Sequence variation in a minibinder against a Flavobacteriaceae sorting-domain protein

The target is a secretion system C-terminal sorting domain-containing protein from Flavobacteriaceae, with the sequence MKKIYILFLMTFCLLVSAQEKVVNLPMQNSNIPQIADFKLYPNPVADRTVYITTKENKAKDIVVYNIFGEVVLKQRLIAKQLNISKLIPGMYLMQVTENKKTVTRKLVVK

The starting design is EDIIEIFLKMLLNGDDDDDGDGADMSKEEKIKYLEKAAKEAENNPEKKPYLPKIKKALEKVKSS

The two are predicted to dock like this:
Amino acid sequence: MKKIYILFLMTFCLLVSAQEKVVNLPMQNSNIPQIADFKLYPNPVADRTVYITTKENKAKDIVVYNIFGEVVLKQRLIAKQLNISKLIPGMYLMQVTENKKTVTRKLVVK
Amino acid sequence: EDIIEIFLKMLLNGDDDDDGDGADMSKEEKIKYLEKAAKEAENNPEKKPYLPKIKKALEKVKSS
Repeated sequence: MKKIYILFLMTFCLLVSAQEKVVNLPMQNSNIPQIADFKLYPNPVADRTVYITTKENKAKDIVVYNIFGEVVLKQRLIAKQLNISKLIPGMYLMQVTENKKTVTRKLVVK
Repeated sequence: EDIIEIFLKMLLNGDDDDDGDGADMSKEEKIKYLEKAAKEAENNPEKKPYLPKIKKALEKVKSS
């Protein structure tokens, strides 16, 4: 039995702790949208639910920020429907990542 | 750019997200929101550095 498996597991934990965060809001030098046919509705939203659709309709990583840059909602979304009942009335920035492409949108909760 | 700068740009410019029916806030809603944010920044040492930008945005909204 090789002791190398124990060393490999310990090394794997160290690599995870050294991961780089890719925290880039989409800033493009062109007019081409990063995520084709991106729609976020209703906006403003008065109910507990918003819908997010795209041309590819693949799994999306959703991060919602308040004015201070604090994350107030973080969710991997496979369906169209996002539950926002945790958000109090106000304005937020929603960052949506699909297939390594990212878009930022204003979200107004009533 | 910092998130607050992007946030304040979107708040002040009133840009629409979809089909021109964008999620705009009334002047009164913007003032109320910014005043609440300023109070939170005043009461929270980690957020106090944001206070000058929030107050500047509040002045712009009140004068528009």

All structures and binding effects described here are computed, not measured.

The first design carries Glu29→His + Leu34→Gly + Ala37→Phe, and the model suggests that it greatly impairs binding. Originally, binder Glu29 forms a salt bridge with target Lys110, while Ala37 packs against target Ile67 and Leu34 grazes it. The variant cannot be placed reliably on the target. A lost charge, a helix-weakening glycine and added bulk are all possible causes, and the starting design remains the running best.

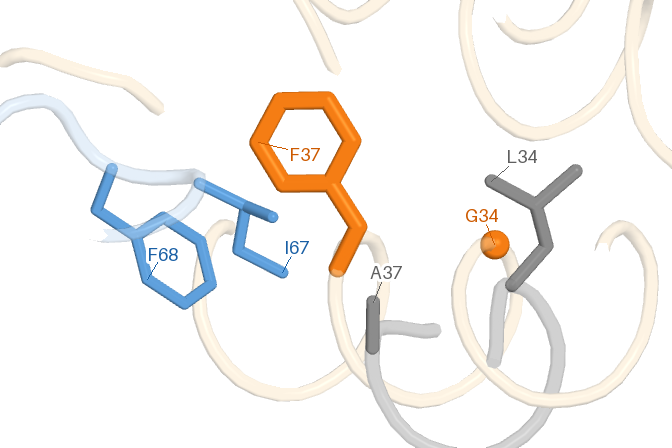
Ala37→Phe and Leu34→Gly beside target Ile67 and Phe68, with old side chains in gray, new ones in orange and target residues in blue. In every panel, a dashed line is a polar contact in that particular model; the description keeps to bonds found in a majority of the models.

The predicted consequence of Ile6→Leu + Ala23→Ser + Ile54→Leu is weakened binding. Both leucines keep their predecessors' contacts, with target Leu93 and Phe68 respectively, and Leu54 also reaches target Ile67. The clearest loss is in the binder's loop, where Ala23 packs against target Asn43 and makes a backbone hydrogen bond to Lys106, whereas Ser23 only brushes the surface.

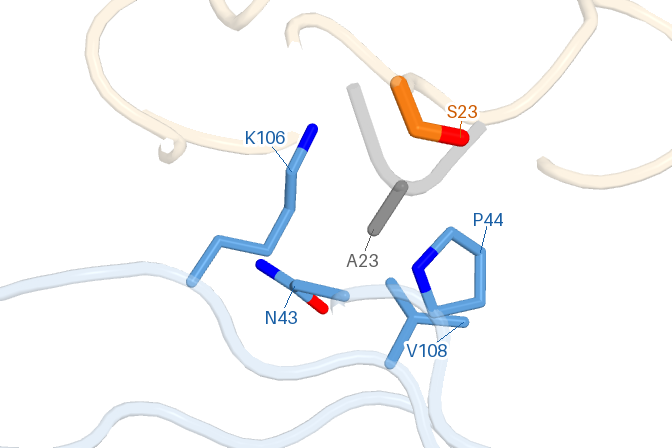
Ala23→Ser with target Asn43, Pro44, Lys106 and Val108.

With Glu1→Gln + Phe7→Leu, predicted binding improves, and this design becomes the running best. Binder position 1 makes no lasting contact in either form. Leu7, in the first helix, gives up phenylalanine's contact with target Asn66 but retains Ile67, Met91, Tyr92 and Leu93. Binder Ile3 now reaches target Leu93, and Leu8 reaches target Ile67. The smaller side chain may let the helix settle onto this hydrophobic patch, although its effect is not isolated.

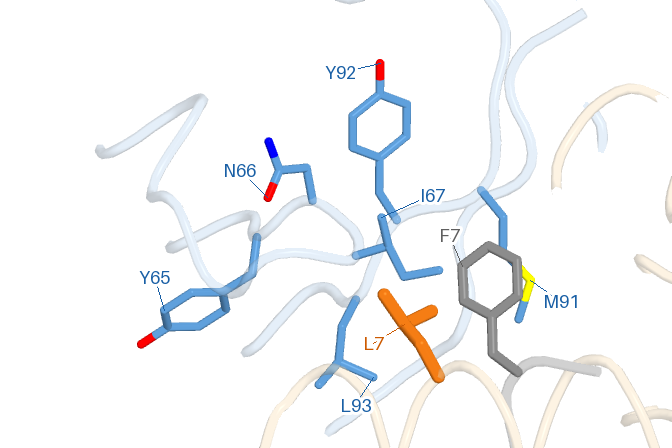
Phe7→Leu among target Tyr65, Asn66, Ile67, Met91, Tyr92 and Leu93.

Per the model, Leu7→Ser + Asp19→Glu + Ala41→Ser probably impairs recognition of the target. Ser7 scarcely reaches the patch that leucine fills, and the new contacts of binder Ile3 and Leu8 disappear. Position 19 stays unengaged, and Ser41 still meets target Phe68. Lost hydrophobic packing seems to outweigh a new salt bridge between binder Asp15 and target Lys106.

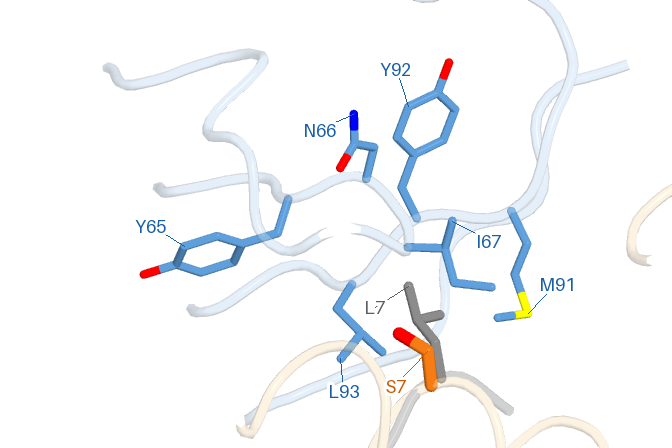
Leu7→Ser with target Ile67, Met91, Leu93 and their neighbours.

The Asp15→Glu variant, modelled in complex with the target, is seemingly no different as a binder. This loop position keeps its charge and has no stable partner before or after, and the running best stands.

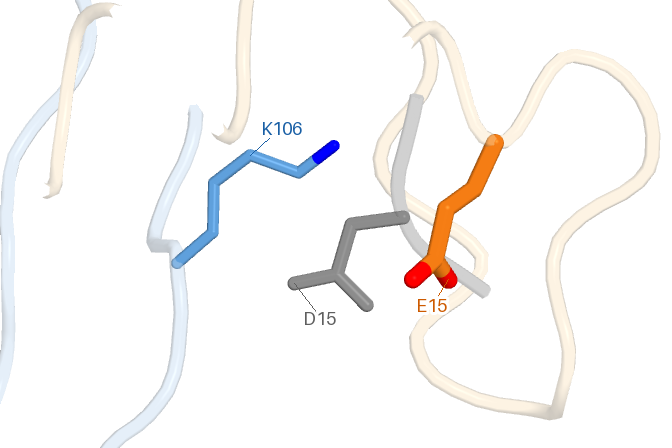
Asp15→Glu near target Lys106.

The next design modelled is Leu7→Asn + Asp17→Glu, and it appears to impair binding. Asn7 hydrogen-bonds to the backbone of target Asn66 and Ile67 and still touches Ile67 and Met91, but binder positions 3, 6 and 7 all lose target Leu93. Since position 17 stays out of contact, the likely reading is that polar bonds are a poor substitute for nonpolar packing here.

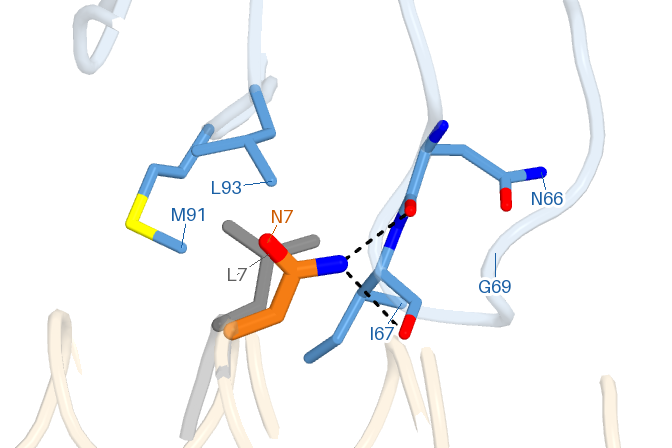
Leu7→Asn near target Asn66, Ile67, Met91 and Leu93, with the old binder overlaid on the new pose.

The computed consequence of Ala37→Asn is strengthened binding, and the mutation joins the running best. In the second helix, alanine touches only target Ile67, while the longer asparagine also reaches Phe68. The binder's loop shifts its hold too: Ala23 releases target Asn43 and Lys106, and Asp24 gains a salt bridge to Lys106 and a backbone hydrogen bond to Lys110. Binder Glu40 also no longer sits near the like charge of target Glu70. The gain belongs to this mutation, though it may arise partly through these indirect changes.

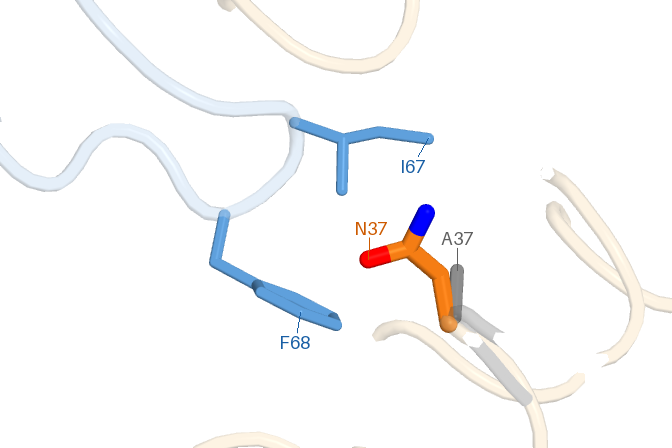
Ala37→Asn beside target Ile67 and Phe68.

As for Ile3→Trp + Asp24→Trp, predicted binding suffers greatly. Trp3 meets the same target residues as isoleucine, namely Tyr65, Gly69 and Leu93, so its bulk brings no new partner. Trp24 packs against target Asn43, Lys106 and Val108 but cannot form the salt bridge. Poor fit of either ring may add to the loss of charge.

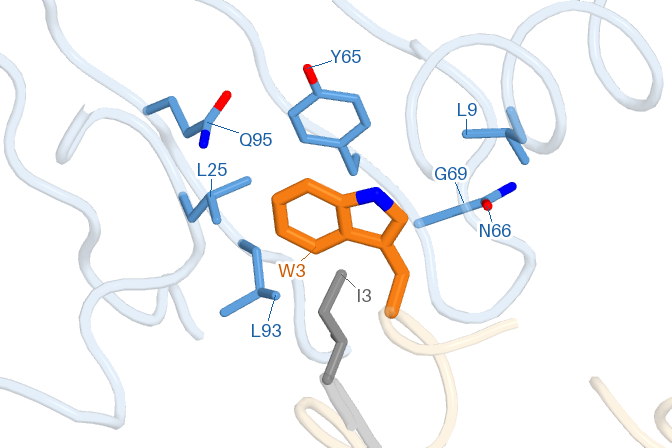
Ile3→Trp with target Tyr65, Gly69, Leu93 and surrounding residues.

According to the model, Asp18→Glu probably leaves recognition intact. The loop aspartate only skims target Lys106 and the glutamate has no persistent contact, so little is at stake, and the running best is unchanged.

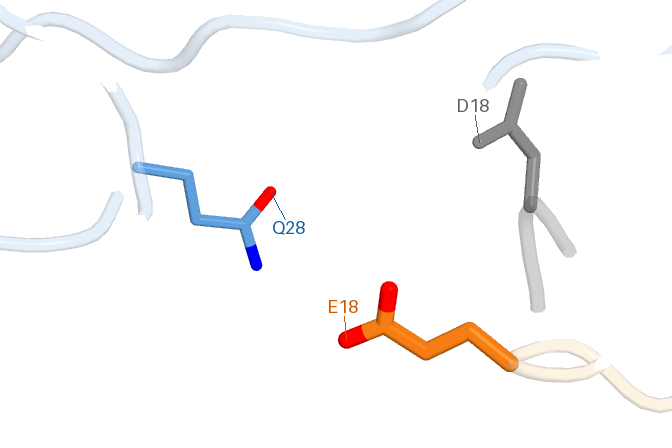
Asp18→Glu near target Gln28, with the old binder overlaid on the new pose.

The modelled Asp16→Gly variant seems to bind about as well as the running best and is not retained. Neither residue engages the target, and this loop charge appears dispensable.

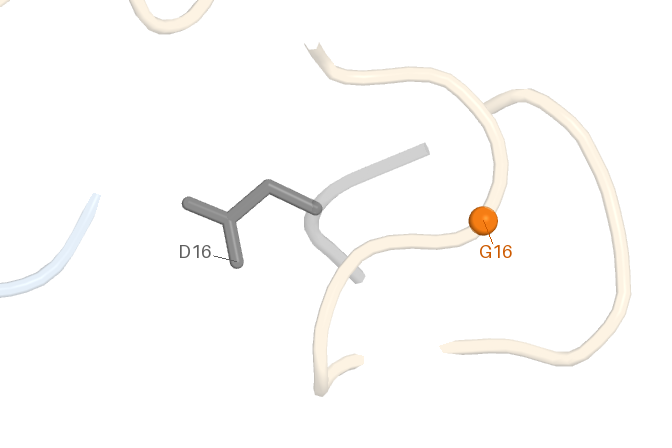
Asp16→Gly, with the old binder overlaid on the new pose and no target residue close enough to draw.

Modelled next is Leu7→Met, which appears to leave binding unaffected. Flexible and nonpolar, methionine covers all of leucine's partners and adds target Asn66. The binder's loop trades the polar bonds of Asp24 for the earlier contacts of Ala23, with no evident net cost. Leucine stays in the running best.

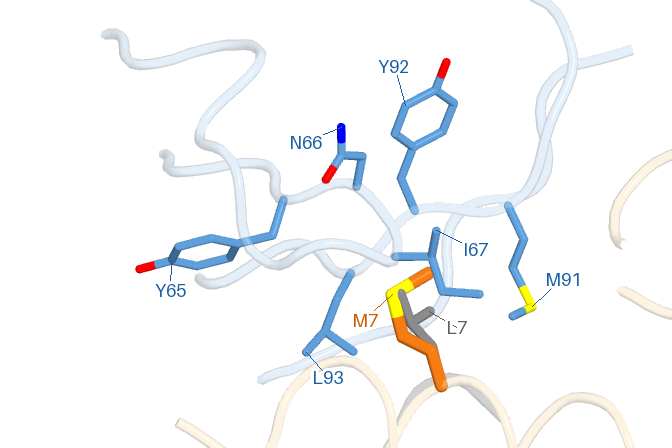
Leu7→Met among target Tyr65, Asn66, Ile67, Met91, Tyr92 and Leu93.

The predicted consequence of Gln1→Leu is preserved binding. The binder's first residue has no steady partner whether polar or hydrophobic, and glutamine is kept.

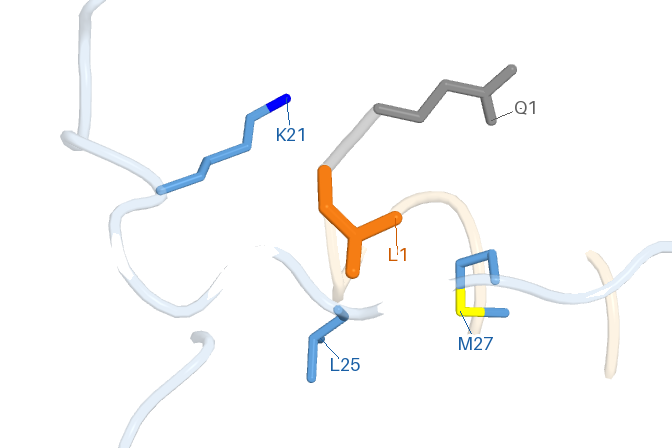
Gln1→Leu near target Lys21, Leu25 and Met27, with the old binder overlaid on the new pose.

In the case of Leu11→Ile, predicted binding suffers. Both isomers pack against target Met91, and the only loss is the backbone hydrogen bond from binder Asp24 to target Lys110. The contacts do not fully explain the result, but isoleucine's branch near the backbone may suit this helical site less well.

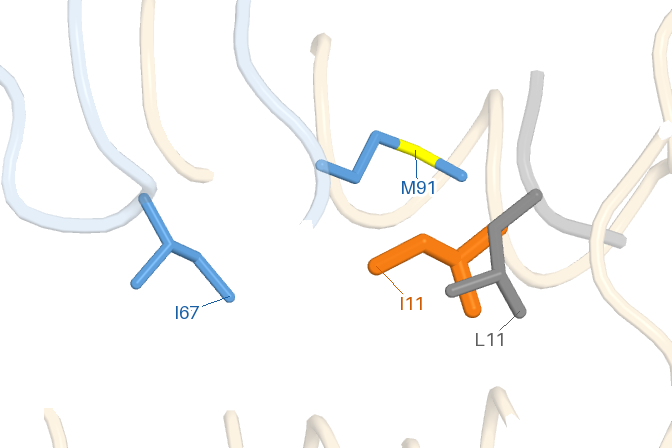
Leu11→Ile beside target Ile67 and Met91.

Per the model, Leu8→Tyr + Asp18→Trp + Met25→Val probably impairs recognition severely. Tyr8 keeps target Ile67, and Trp18 merely grazes target Arg105. Val25, shorter than methionine, holds target Val108 but loses Met91. The binder shifts, and its Leu7 parts from target Met91 and Tyr92, suggesting that the hydrophobic centre of the interface is disturbed.

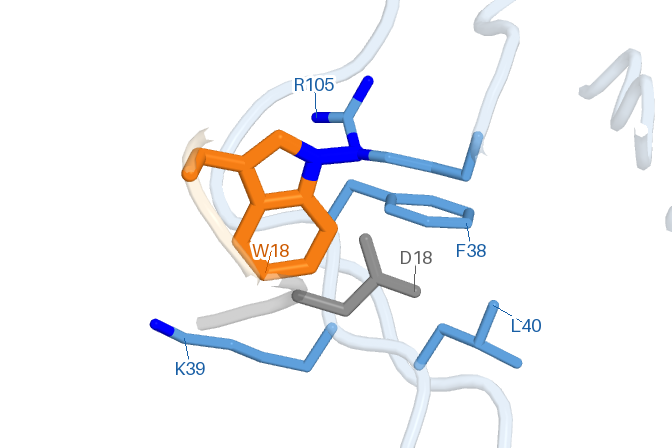
Asp18→Trp near target Phe38, Lys39, Leu40 and Arg105, with the old binder overlaid on the new pose.

The Ile3→Asn + Met25→Ile + Lys36→Leu variant, modelled with the target, is seemingly a much weaker binder. Asn3 abandons target Tyr65, Gly69 and Leu93, and Leu36 loses lysine's light touch on target Ile88 and Pro89. Ile25 retains target Met91 and Val108. The pose moves, and binder Asp24 loses both polar bonds. Removing a nonpolar anchor from the first helix is a plausible cause, though not an isolated one.

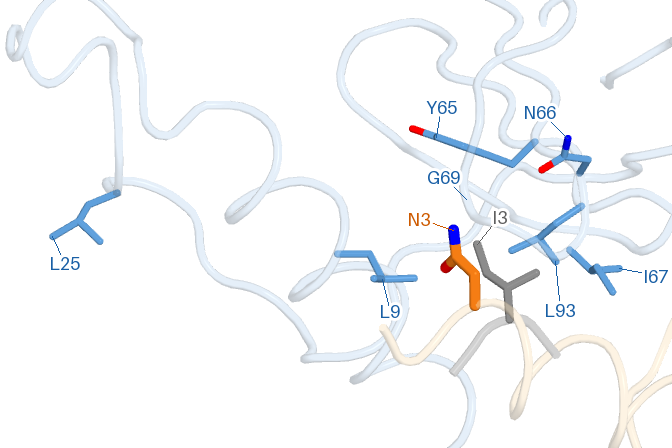
Ile3→Asn with target Tyr65, Gly69, Leu93 and surrounding residues.

The following design carries Asp21→Ser + Asp24→Ser + Glu40→Gly, and in the model it appears to impair binding. Position 21 remains marginal, but Ser24 lacks the bonds to target Lys106 and Lys110, and Gly40 has no side chain to lay against target Phe68. Binder Ala23 regains its earlier contacts, apparently without making up for these losses.

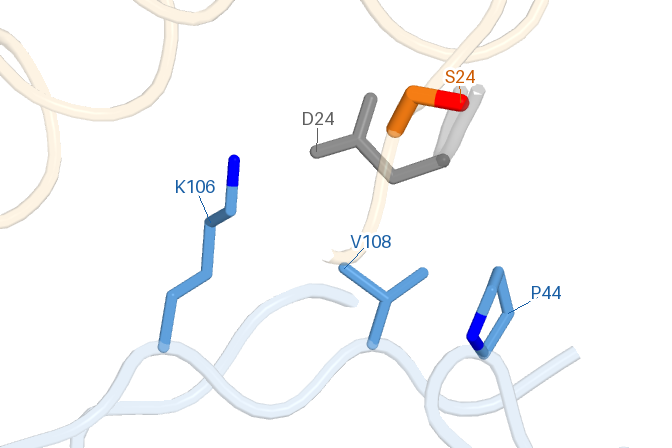
Asp24→Ser with target Pro44, Lys106 and Val108.

The computed consequence of Asp2→Ser + Asp15→Glu + Lys36→Arg is strengthened binding, making this the running best. Position 2 stays uninvolved, while Glu15 now makes a backbone hydrogen bond to target Lys106. Arg36, longer than lysine and richer in hydrogen-bond donors, packs against target Ile88 and bonds to the backbone of Pro89. Because Asp15→Glu alone was neutral earlier, arginine is the likeliest contributor, but the mutations may act together.

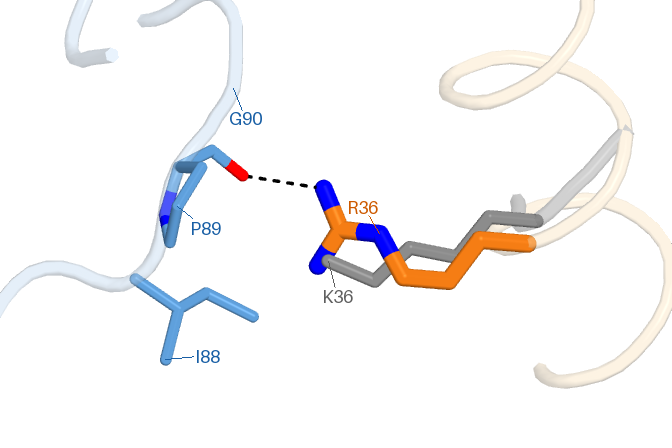
Lys36→Arg beside target Ile88, Pro89 and Gly90.

With Ile6→Leu + Asp19→Met, predicted binding is essentially unaffected, and neither mutation is kept. Leu6 preserves the contact with target Leu93. Met19, unlike aspartate, packs against target Thr104 and pairs backbone to backbone with Lys106, and binder Ala23 regains its contacts. These gains may be offset by the loss of the Asp24 salt bridge and of a hydrogen bond from binder Tyr50 to the backbone of target Phe68.

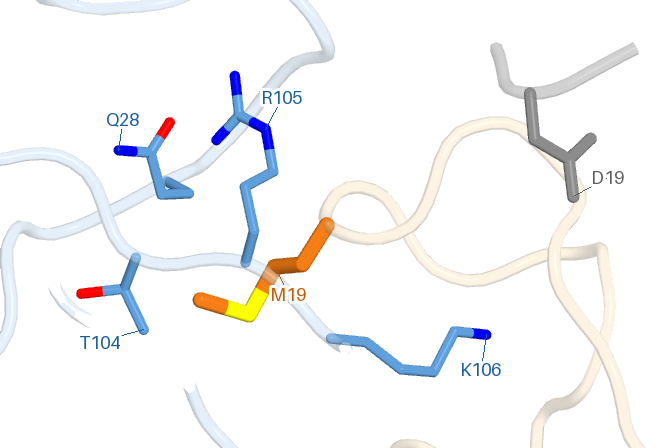
Asp19→Met near target Gln28, Thr104, Arg105 and Lys106, with the old binder overlaid on the new pose.

The best design overall combines Glu1→Gln + Asp2→Ser + Phe7→Leu + Asp15→Glu + Lys36→Arg + Ala37→Asn. It has a confidently modelled interface and is predicted to bind far better than the start. Its sequence is QSIIEILLKMLLNGEDDDDGDGADMSKEEKIKYLERNAKEAENNPEKKPYLPKIKKALEKVKSS

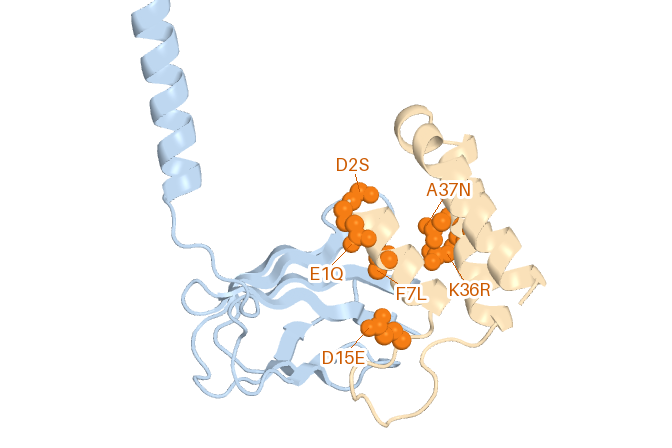
The final complex, with the target in pale blue, the binder in pale orange and side chains that differ from the start as orange spheres.

For this target, the predictions favor nonpolar cover of Ile67, Met91, Tyr92 and Leu93. The binder supplies it with leucine or methionine at position 7 and leucine at 11, supported by Ile3, Ile6, Leu8, Met25 and Tyr33. Target Phe68 is surrounded by the binder's second and third helices, where asparagine is preferred to alanine at 37. At the rim, the favored design places acidic residues at 24 and 29 against target Lys106 and Lys110, and arginine at 36 against the Pro89 backbone. Binder positions 1, 15, 16 and 18 tolerate the single mutations tried.

The predictions argue against isoleucine at 11 and, less directly because these mutations come in combination, against small polar residues at 3 or 7, tryptophan at 3 or 24, loss of the charge at 24, and glycine in the second helix.